The target is a SnoaL-like domain-containing protein from the leotiomyceta group of fungi, and the sequence shown may be a single domain of it. The binding site is a face of β-strands and their adjoining loops, approached by two helices of an 83-residue minibinder.

Target sequence: MHRFLIISLISIMSSYASEYPVGDKFDPEYKAFFEQFYETSDTPSAHEKYSNQFTQDATLIMASKKAHGREEILSLRKGMWEKVNSRKHTAVKIYPFGSDSDEAMLYGKVEYRLKDGREATVDWAARAHLVKQDGAVMMDFYQVYLDTAAQNPSK

Starting binder: QSQEDLREEVEQLEQQAEAQFEKVMQAIKRRHQASEEVRKNGDMSDDEKDAIMAEARREKEQAIEEFERIMEQLREARRRLAQ

The predicted pose of the binder on its target:
């Protein structure tokens, strides 16, 4: 009996999967976008890939910091990693929102390992507006608030 | 329950959900502020620090629970409207 070992689609379960409300009808492309966004977000070298997940004129608000447009988003993104060795986002639950189901309200946590050796887990909450542009899903608005004190010593 | 009544209910729940999510974001901001206060005050006892952080945690958890309750009501109202 010959067994053909089918090295075919090994479905790799994403460690970035999130919980959605039961019976949600959120666009699967939007769900995939968030998984890819947080995986990219947690990849230290992926600065340009991160900024390209936003539209050219997008608004990013991270706690008290604002960035408008990809150039400012790229700069803010690089700054995120100055004190961080590694991080891992968990978007615990994503609530599709908005009349066209192109918004989301999210909450979750992020685990940090800092360059000074400390580890921390902090809560965050975010709002996103999604668009489909040039055959890709992007955000033109992302606002996240998190407790940044856990990763930065008070000066 | 008329379709007009259901549409009004959905709109009110959407407004409530948005307002409540702002409270979730503010609770995380206040937790940050509480964390800063605890870190800066060298005279604060361990019990005082624990109480401050426990209250901030409770506020966050309560805000999320209320948001989830509103979102469940919204999902149910939308389902009824679609019937």
């Amino acid at each position: 009996m010959h067994r053909f070992l089918i090295i075919s689609l090994i479905s790799i379960m994403s460690s970035y999967a999130s919980e959605y409300p039961v019976g949600d009808k959120f666009d699967p492309e939007y769900k995939a976008f968030f998984e890819q966004f947080y995986e990219t977000s947690d990849t230290p070298s992926a600065h340009e890939k991160y900024s390209n997940q936003f539209t050219q004129d997008a608004t990013l608000i991270m706690a008290s910091k604002k960035a408008h447009g990809r150039e400012e988003i790229l700069s803010l993104r690089k700054g995120m990693w100055e004190k961080v060795n590694s991080r891992k986002h968990t978007a615990v639950k994503i609530y599709p929102f908005g009349s066209d189901s192109d918004e989301a309200m999210l909450y979750g946590k992020v685990e940090y390992r800092l360059k000074d050796g400390r580890e921390a887990t902090v809560d965050w909450a975010a709002r996103a507006h999604l668009v489909k542009q040039d055959g890709a899903v992007m955000m033109d608005f992302y606002q996240v608030y998190l407790d940044t004190a856990a990763q930065n010593p008070s000066k | 329950q008329s379709q007009e009544d259901l549409r009004e209910e959905v709109e009110q729940l959407e407004q409530q959900a948005e307002a409540q999510f702002e409270k979730v974001m503010q609770a995380i901001k206040r937790r940050h502020q509480a964390s800063e206060e605890v870190r800066k005050n060298g005279d604060m006892s361990d019990d005082e620090k624990d109480a401050i952080m426990a209250e901030a945690r409770r506020e966050k958890e309560q805000a999320i629970e209320e948001f989830e309750r509103i979102m469940e009501q919204l999902r149910e109202a939308r389902r009824r409207l679609a019937q």

The target's strands present Tyr95, Phe97, Met105, Tyr107, the stretch from Asp123 to Arg127, and Tyr145, while its loops contribute Pro21 and Asp147. All structures and binding outcomes here are computational estimates, and none has been measured. Each variant is made from, and compared with, the best design so far, called the incumbent.

With E14G, R31L and R78F, the binder is predicted to bind less avidly than the starting design. Binder Gly14 gives up most of the glutamate's contact with target Phe97, and Leu31 touches target Asp147 without the arginine's salt bridge. Position 78 only grazes target Gly98 either way. Either loss could matter, as could glycine's tendency to destabilize a helix.

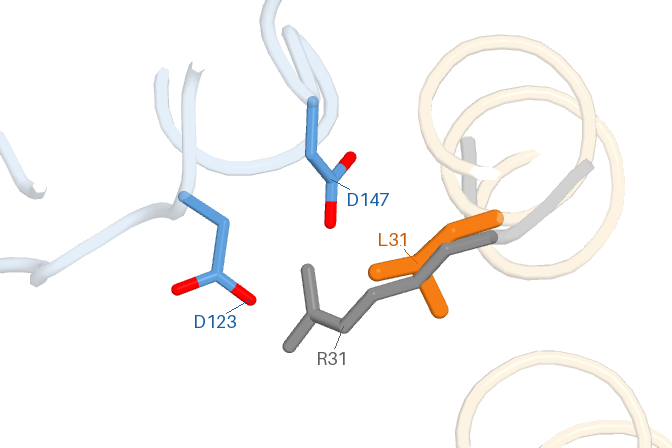
R31L near target Asp123 and Asp147, with the old side chain gray, the new one orange and target residues blue. These views use one predicted model apiece and draw its polar contacts as dashes; some don't hold up in repeat predictions, and the text doesn't count them.

E18D, F21L and E36D give a much worse predicted binder, which the model cannot place reliably. In the incumbent, binder Glu18 pairs with target Arg127, Phe21 covers target Met105 and Ala125 through Arg127, and Glu36 touches target Ala149. Every replacement is smaller, and losing the broad aromatic ring is a plausible cause, though not an isolated one.

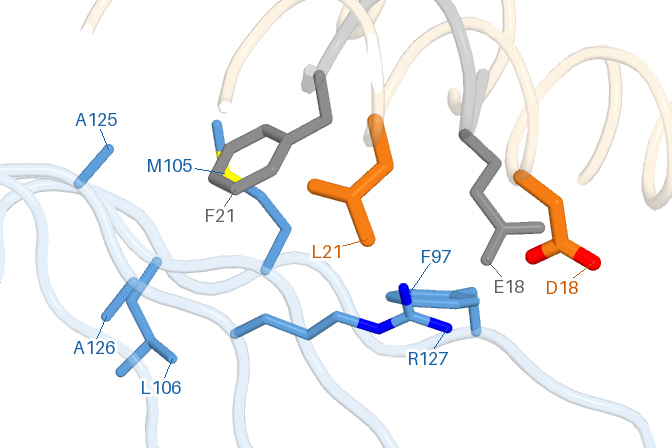
F21L and E18D near target Phe97, Met105, Ala125 and Arg127.

M71Y sends predicted binding sharply up against the incumbent. The methionine on helix 2 lay against target Tyr95 and Phe97. The tyrosine keeps Tyr95, reaches target Pro21 and Pro96, and hydrogen bonds to the Pro96 backbone, while binder Arg75 gains a bond to the backbone of target Val22. Aromatic rings sit well against prolines, and this fit, together with the backbone bond, probably explains the gain. The variant becomes the incumbent.

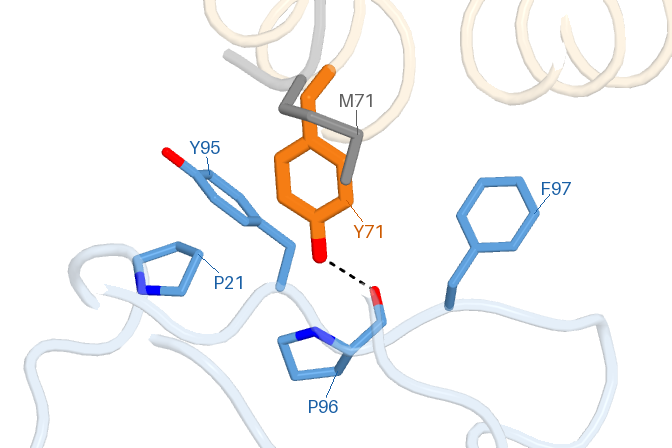
M71Y among target Pro21, Tyr95, Pro96 and Phe97.

With E8A, R39A and K60M, the binder is expected to bind much as before. Binder positions 8 and 39 make no lasting contact, and Met60 still touches target Asp123 but lacks the lysine's salt bridge. That ion pair appears dispensable here, perhaps because water competes for it. The mutations are not kept.

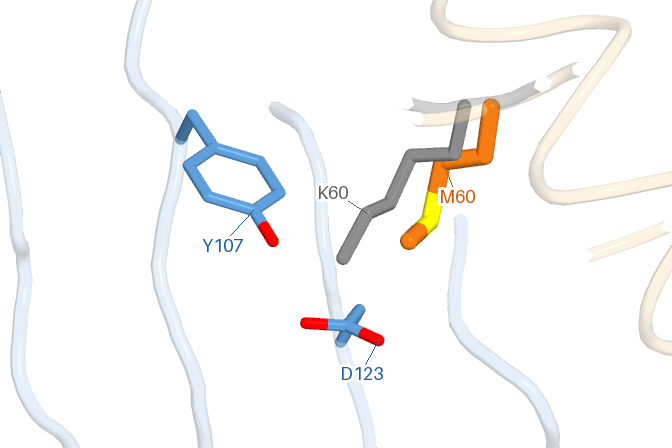
K60M beside target Tyr107 and Asp123.

F67K yields a far poorer predicted binder, with no dependable binding arrangement. Binder Phe67 rests on target Tyr95 and Met105. Lysine removes the ring and brings a charge to a largely nonpolar surface, where shedding its water is likely to be costly.

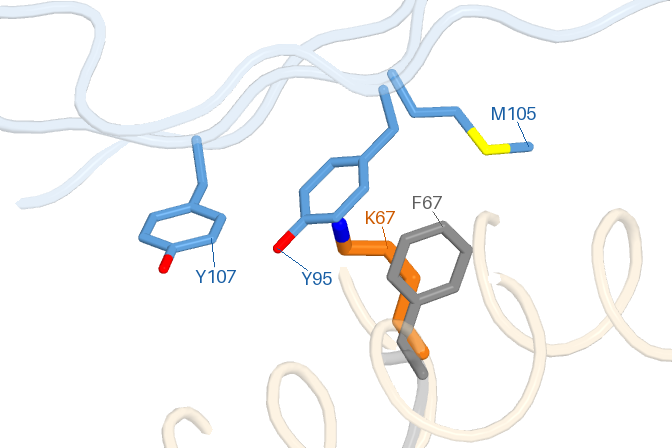
F67K, with the variant laid onto the earlier design's pose, near target Tyr95, Met105 and Tyr107.

I28L, H32Q and S35R on helix 1 raise predicted binding. Binder Leu28 keeps target Trp124 and Ala125 and trades Asp123 for Tyr145. Where histidine merely brushed the neighboring loop, Gln32 hydrogen bonds to target Tyr145 and Thr148. Arg35 reaches farther than the idle serine and forms a salt bridge with target Asp147. This comparison cannot divide the credit, and all three pass into the new incumbent.

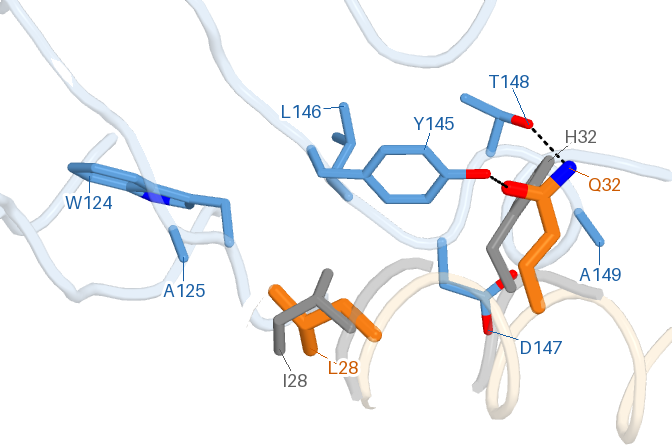
I28L and H32Q near target Trp124, Ala125 and Tyr145 through Ala149.

With E18S, R57Q and K60V, the binder is expected to hold the target about as well as before. Binder Ser18 and Val60 are short and uncharged, so the salt bridges to target Arg127 and Asp123 disappear, while position 57 stays out of contact. Neither bridge seems essential, but the incumbent remains.

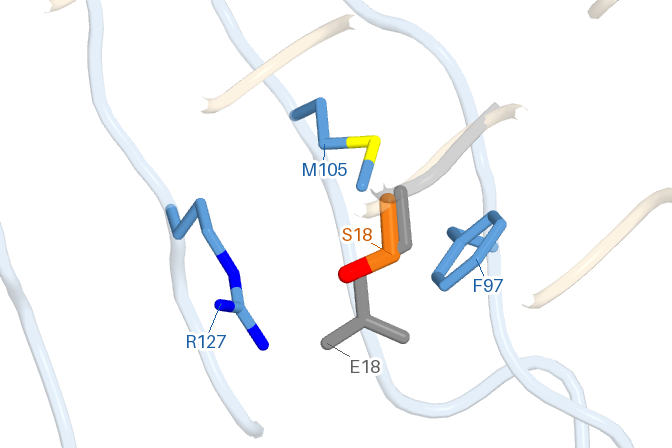
E18S near target Phe97, Met105 and Arg127.

R35I, E68K and L74I make a much worse predicted binder. Binder Ile35 touches target Ala149 but cannot pair with Asp147. Lys68 hydrogen bonds to target Tyr107, abandoning the glutamate's bond to Tyr95, and Ile74 largely withdraws from target Phe97. The damage may be cumulative, since both helices lose contacts.

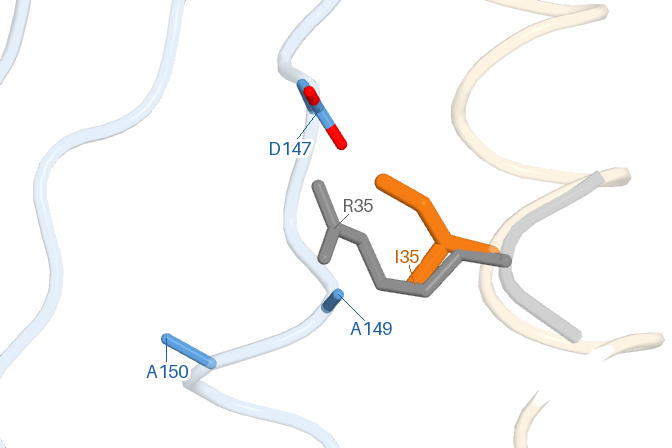
R35I near target Asp147, Ala149 and Ala150.

A17S, F21M and R31E send predicted binding steeply down. Binder Ser17 still meets target Phe97, though with a more polar side chain. Met21 covers less than the phenylalanine, losing target Arg127. Binder Arg31 had been paired with target Asp123, and Glu31 makes no lasting contact, as might be expected of an acid near aspartates.

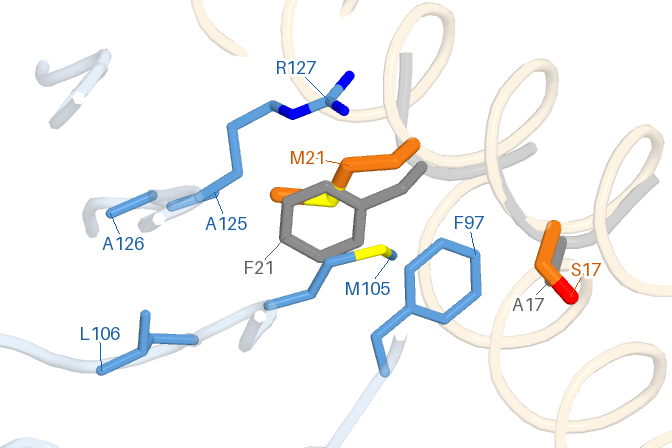
F21M and A17S near target Phe97, Met105, Ala125 and Arg127.

With E18S, R31K and R39E, the binder is predicted to bind more avidly. Binder Ser18 again gives up the bridge to target Arg127, Lys31 preserves the one to Asp123, and Glu39 drops the arginine's bond to the backbone of target Ala149. Elsewhere, binder Lys60 settles against target Tyr107 and hydrogen bonds to it. That adjustment may help, but the mutated residues' own contacts do not explain the gain. All three are carried into the new incumbent.

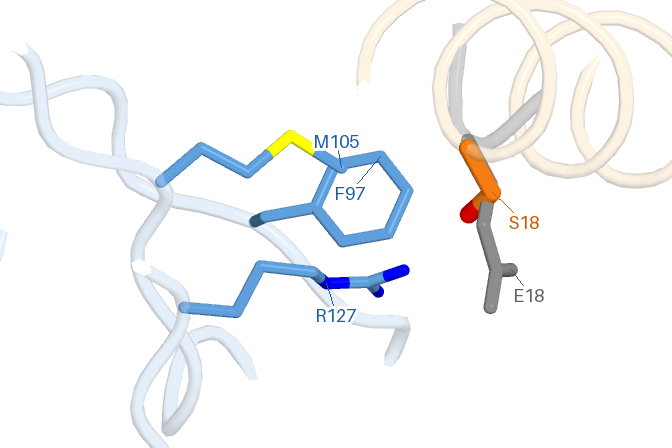
E18S beside target Phe97, Met105 and Arg127.

K29L gives a weaker predicted binder. Both side chains lie against target Tyr145, but with leucine here, binder Leu28 loses that ring and Gln32 loses its hydrogen bond to it. The branched side chain may disturb how its neighbors fit around the tyrosine.

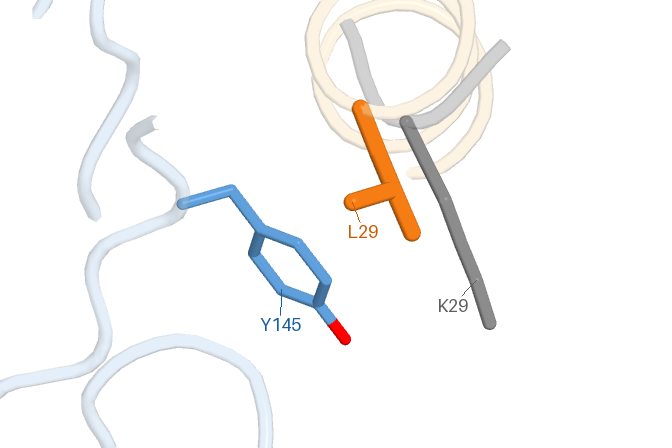
K29L against target Tyr145.

L28H, K31H and R35S lower predicted binding. Binder His28 meets the same target residues as leucine but is more polar. His31 leaves target Asp123 to touch Asp147, and Ser35 offers Asp147 a hydrogen bond in place of a salt bridge. Weaker charge pairing and a less hydrophobic contact could both contribute.

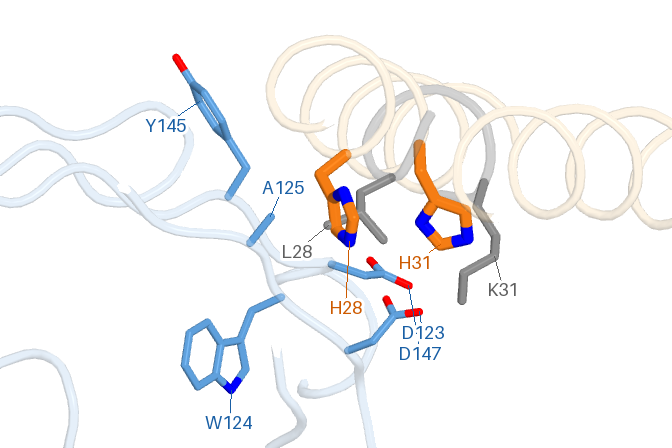
L28H and K31H near target Asp123, Trp124, Ala125, Tyr145 and Asp147.

With L28I, a return to the starting residue, the binder is expected to bind less tightly. Isoleucine keeps target Trp124, Ala125 and Tyr145 and even adds Leu146, yet binder Met25 loses target Ala126 and Lys60 loses target Tyr107. Branching close to the backbone perhaps shifts how the helices sit. This single mutation suggests that leucine contributed to the earlier improvement.

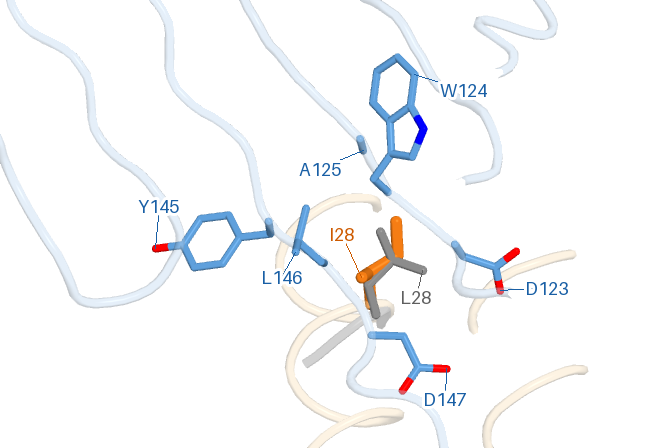
L28I near target Asp123 through Ala125 and Tyr145 through Asp147.

E68L makes a poorer predicted binder. In the incumbent, binder Glu68 forms a salt bridge with target Lys93 and a hydrogen bond with Tyr95. Leucine still touches the tyrosine but can make neither polar interaction, so the carboxylate appears to be what this position needs.

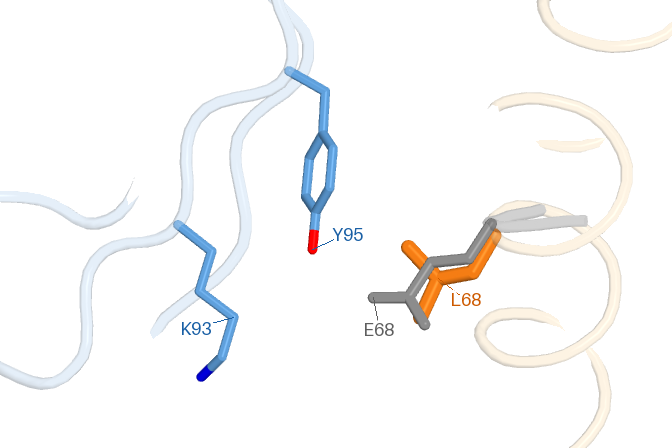
E68L beside target Lys93 and Tyr95.

F21R, K60Y and R75Y bring a large fall in predicted binding. Binder Arg21 finds a salt bridge with target Glu103, but it loses Ala125 and Ala126 and sits near the like charge of target Arg127. Tyr60 exchanges the lysine's polar bonds for one to the backbone of target Trp124, and Tyr75 shifts from target Pro21 and Val22 to Gly23. The new bonds apparently cannot repay the lost packing and likely repulsion.

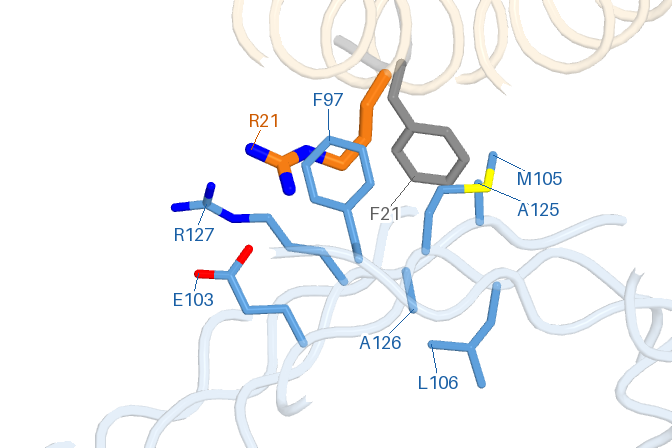
F21R near target Glu103, Met105, Ala125, Ala126 and Arg127.

With L28V, Y71M and R75F, the binder is predicted to bind far less avidly. Binder Val28 is smaller than leucine and loses target Ala125. Met71 surrenders target Pro21 and Pro96, including the backbone bond, and Phe75 keeps Pro21 but cannot bond to target Val22. The result fits the earlier benefit of Tyr71, although the other mutations may share the blame.

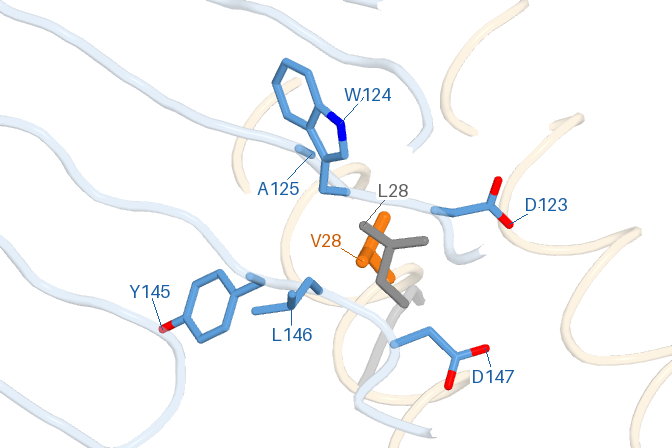
L28V near target Trp124, Ala125, Tyr145 and Leu146.

Q32E, F67K and E68M produce a much worse predicted binder, whose placement is too uncertain for its contacts to be read. F67K did this alone before and may suffice here. In addition, binder Met68 cannot pair with target Lys93, and Glu32 would put an acid beside target Asp147.

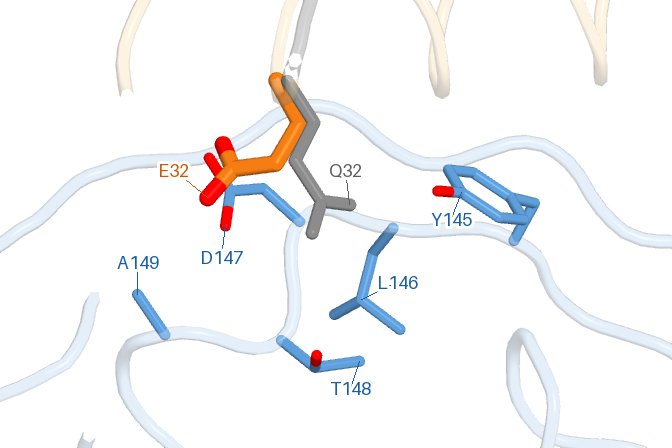
Q32E, with the variant laid onto the earlier design's pose, near target Tyr145 through Ala149.

E14Q, K29H and L74F leave predicted binding essentially level. Binder Gln14 and Phe74 keep their predecessors' contact with target Phe97, and His29 stays against target Tyr145. Unlike the leucine tried at 29, this set preserves the hydrogen bond from binder Gln32 to Tyr145. These positions seem to allow some variety, but the mutations are not adopted.

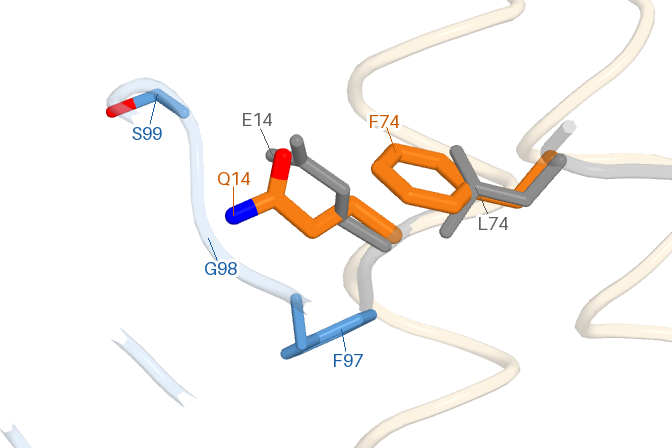
E14Q and L74F near target Phe97, Gly98 and Ser99.

With F21W, L28W and R35I, the binder is expected to bind more weakly. Binder Trp21 loses target Ala125 but spreads to Leu106 and Tyr107, and the two tryptophans bond to the backbones of target Ala126 and Asp123, respectively. However, Ile35 forfeits the salt bridge to target Asp147, and binder Gln32 loses target Tyr145 and Asp147. Those losses, or crowding by the larger rings, may outweigh the added contact.

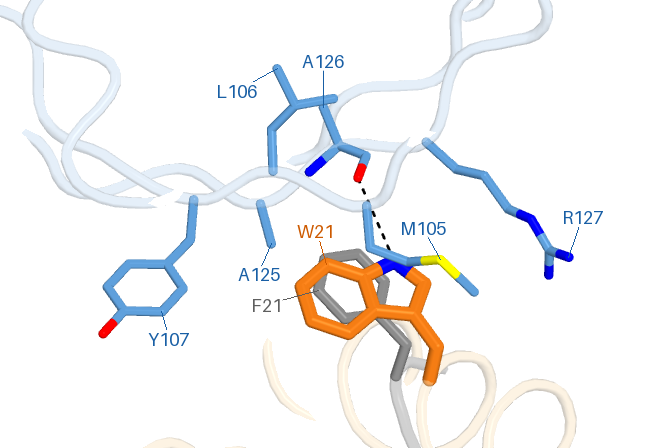
F21W near target Met105 through Tyr107 and Ala125 through Arg127.

The best design overall combines E18S, I28L, R31K, H32Q, S35R, R39E and M71Y. It has a confidently modelled interface and is predicted to bind much better than the starting design.

Final binder: QSQEDLREEVEQLEQQASAQFEKVMQALKRKQQAREEVEKNGDMSDDEKDAIMAEARREKEQAIEEFERIYEQLREARRRLAQ

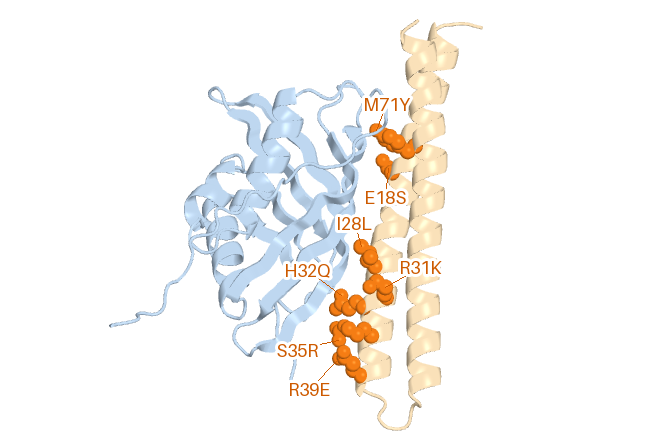
The final complex, with the target pale blue, the binder pale orange and side chains that differ from the start as orange spheres.

The predictions favor a hydrophobic center with well-matched polar groups around it. Single mutations give the firmest guidance. Binder position 67 favors phenylalanine over lysine against target Tyr95 and Met105, and position 71 favors a tyrosine that meets the target's prolines and bonds to the Pro96 backbone. Binder position 28 prefers leucine to isoleucine against target Trp124, Ala125 and Tyr145, position 29 prefers lysine to leucine, and position 68 favors glutamate beside target Lys93 and Tyr95.

Combined mutations, less decisively, support binder Phe21 over target Met105 and Ala125, positive charges at 31 and 35 facing target Asp123 and Asp147, Gln32 bonded to target Tyr145, and Arg75 bonded to the backbone of target Val22. Binder positions 18 and 60 appear more forgiving. The predictions argue against placing charge in the hydrophobic center, setting like charges together, and exchanging well-paired polar residues for hydrophobic ones merely to add contact.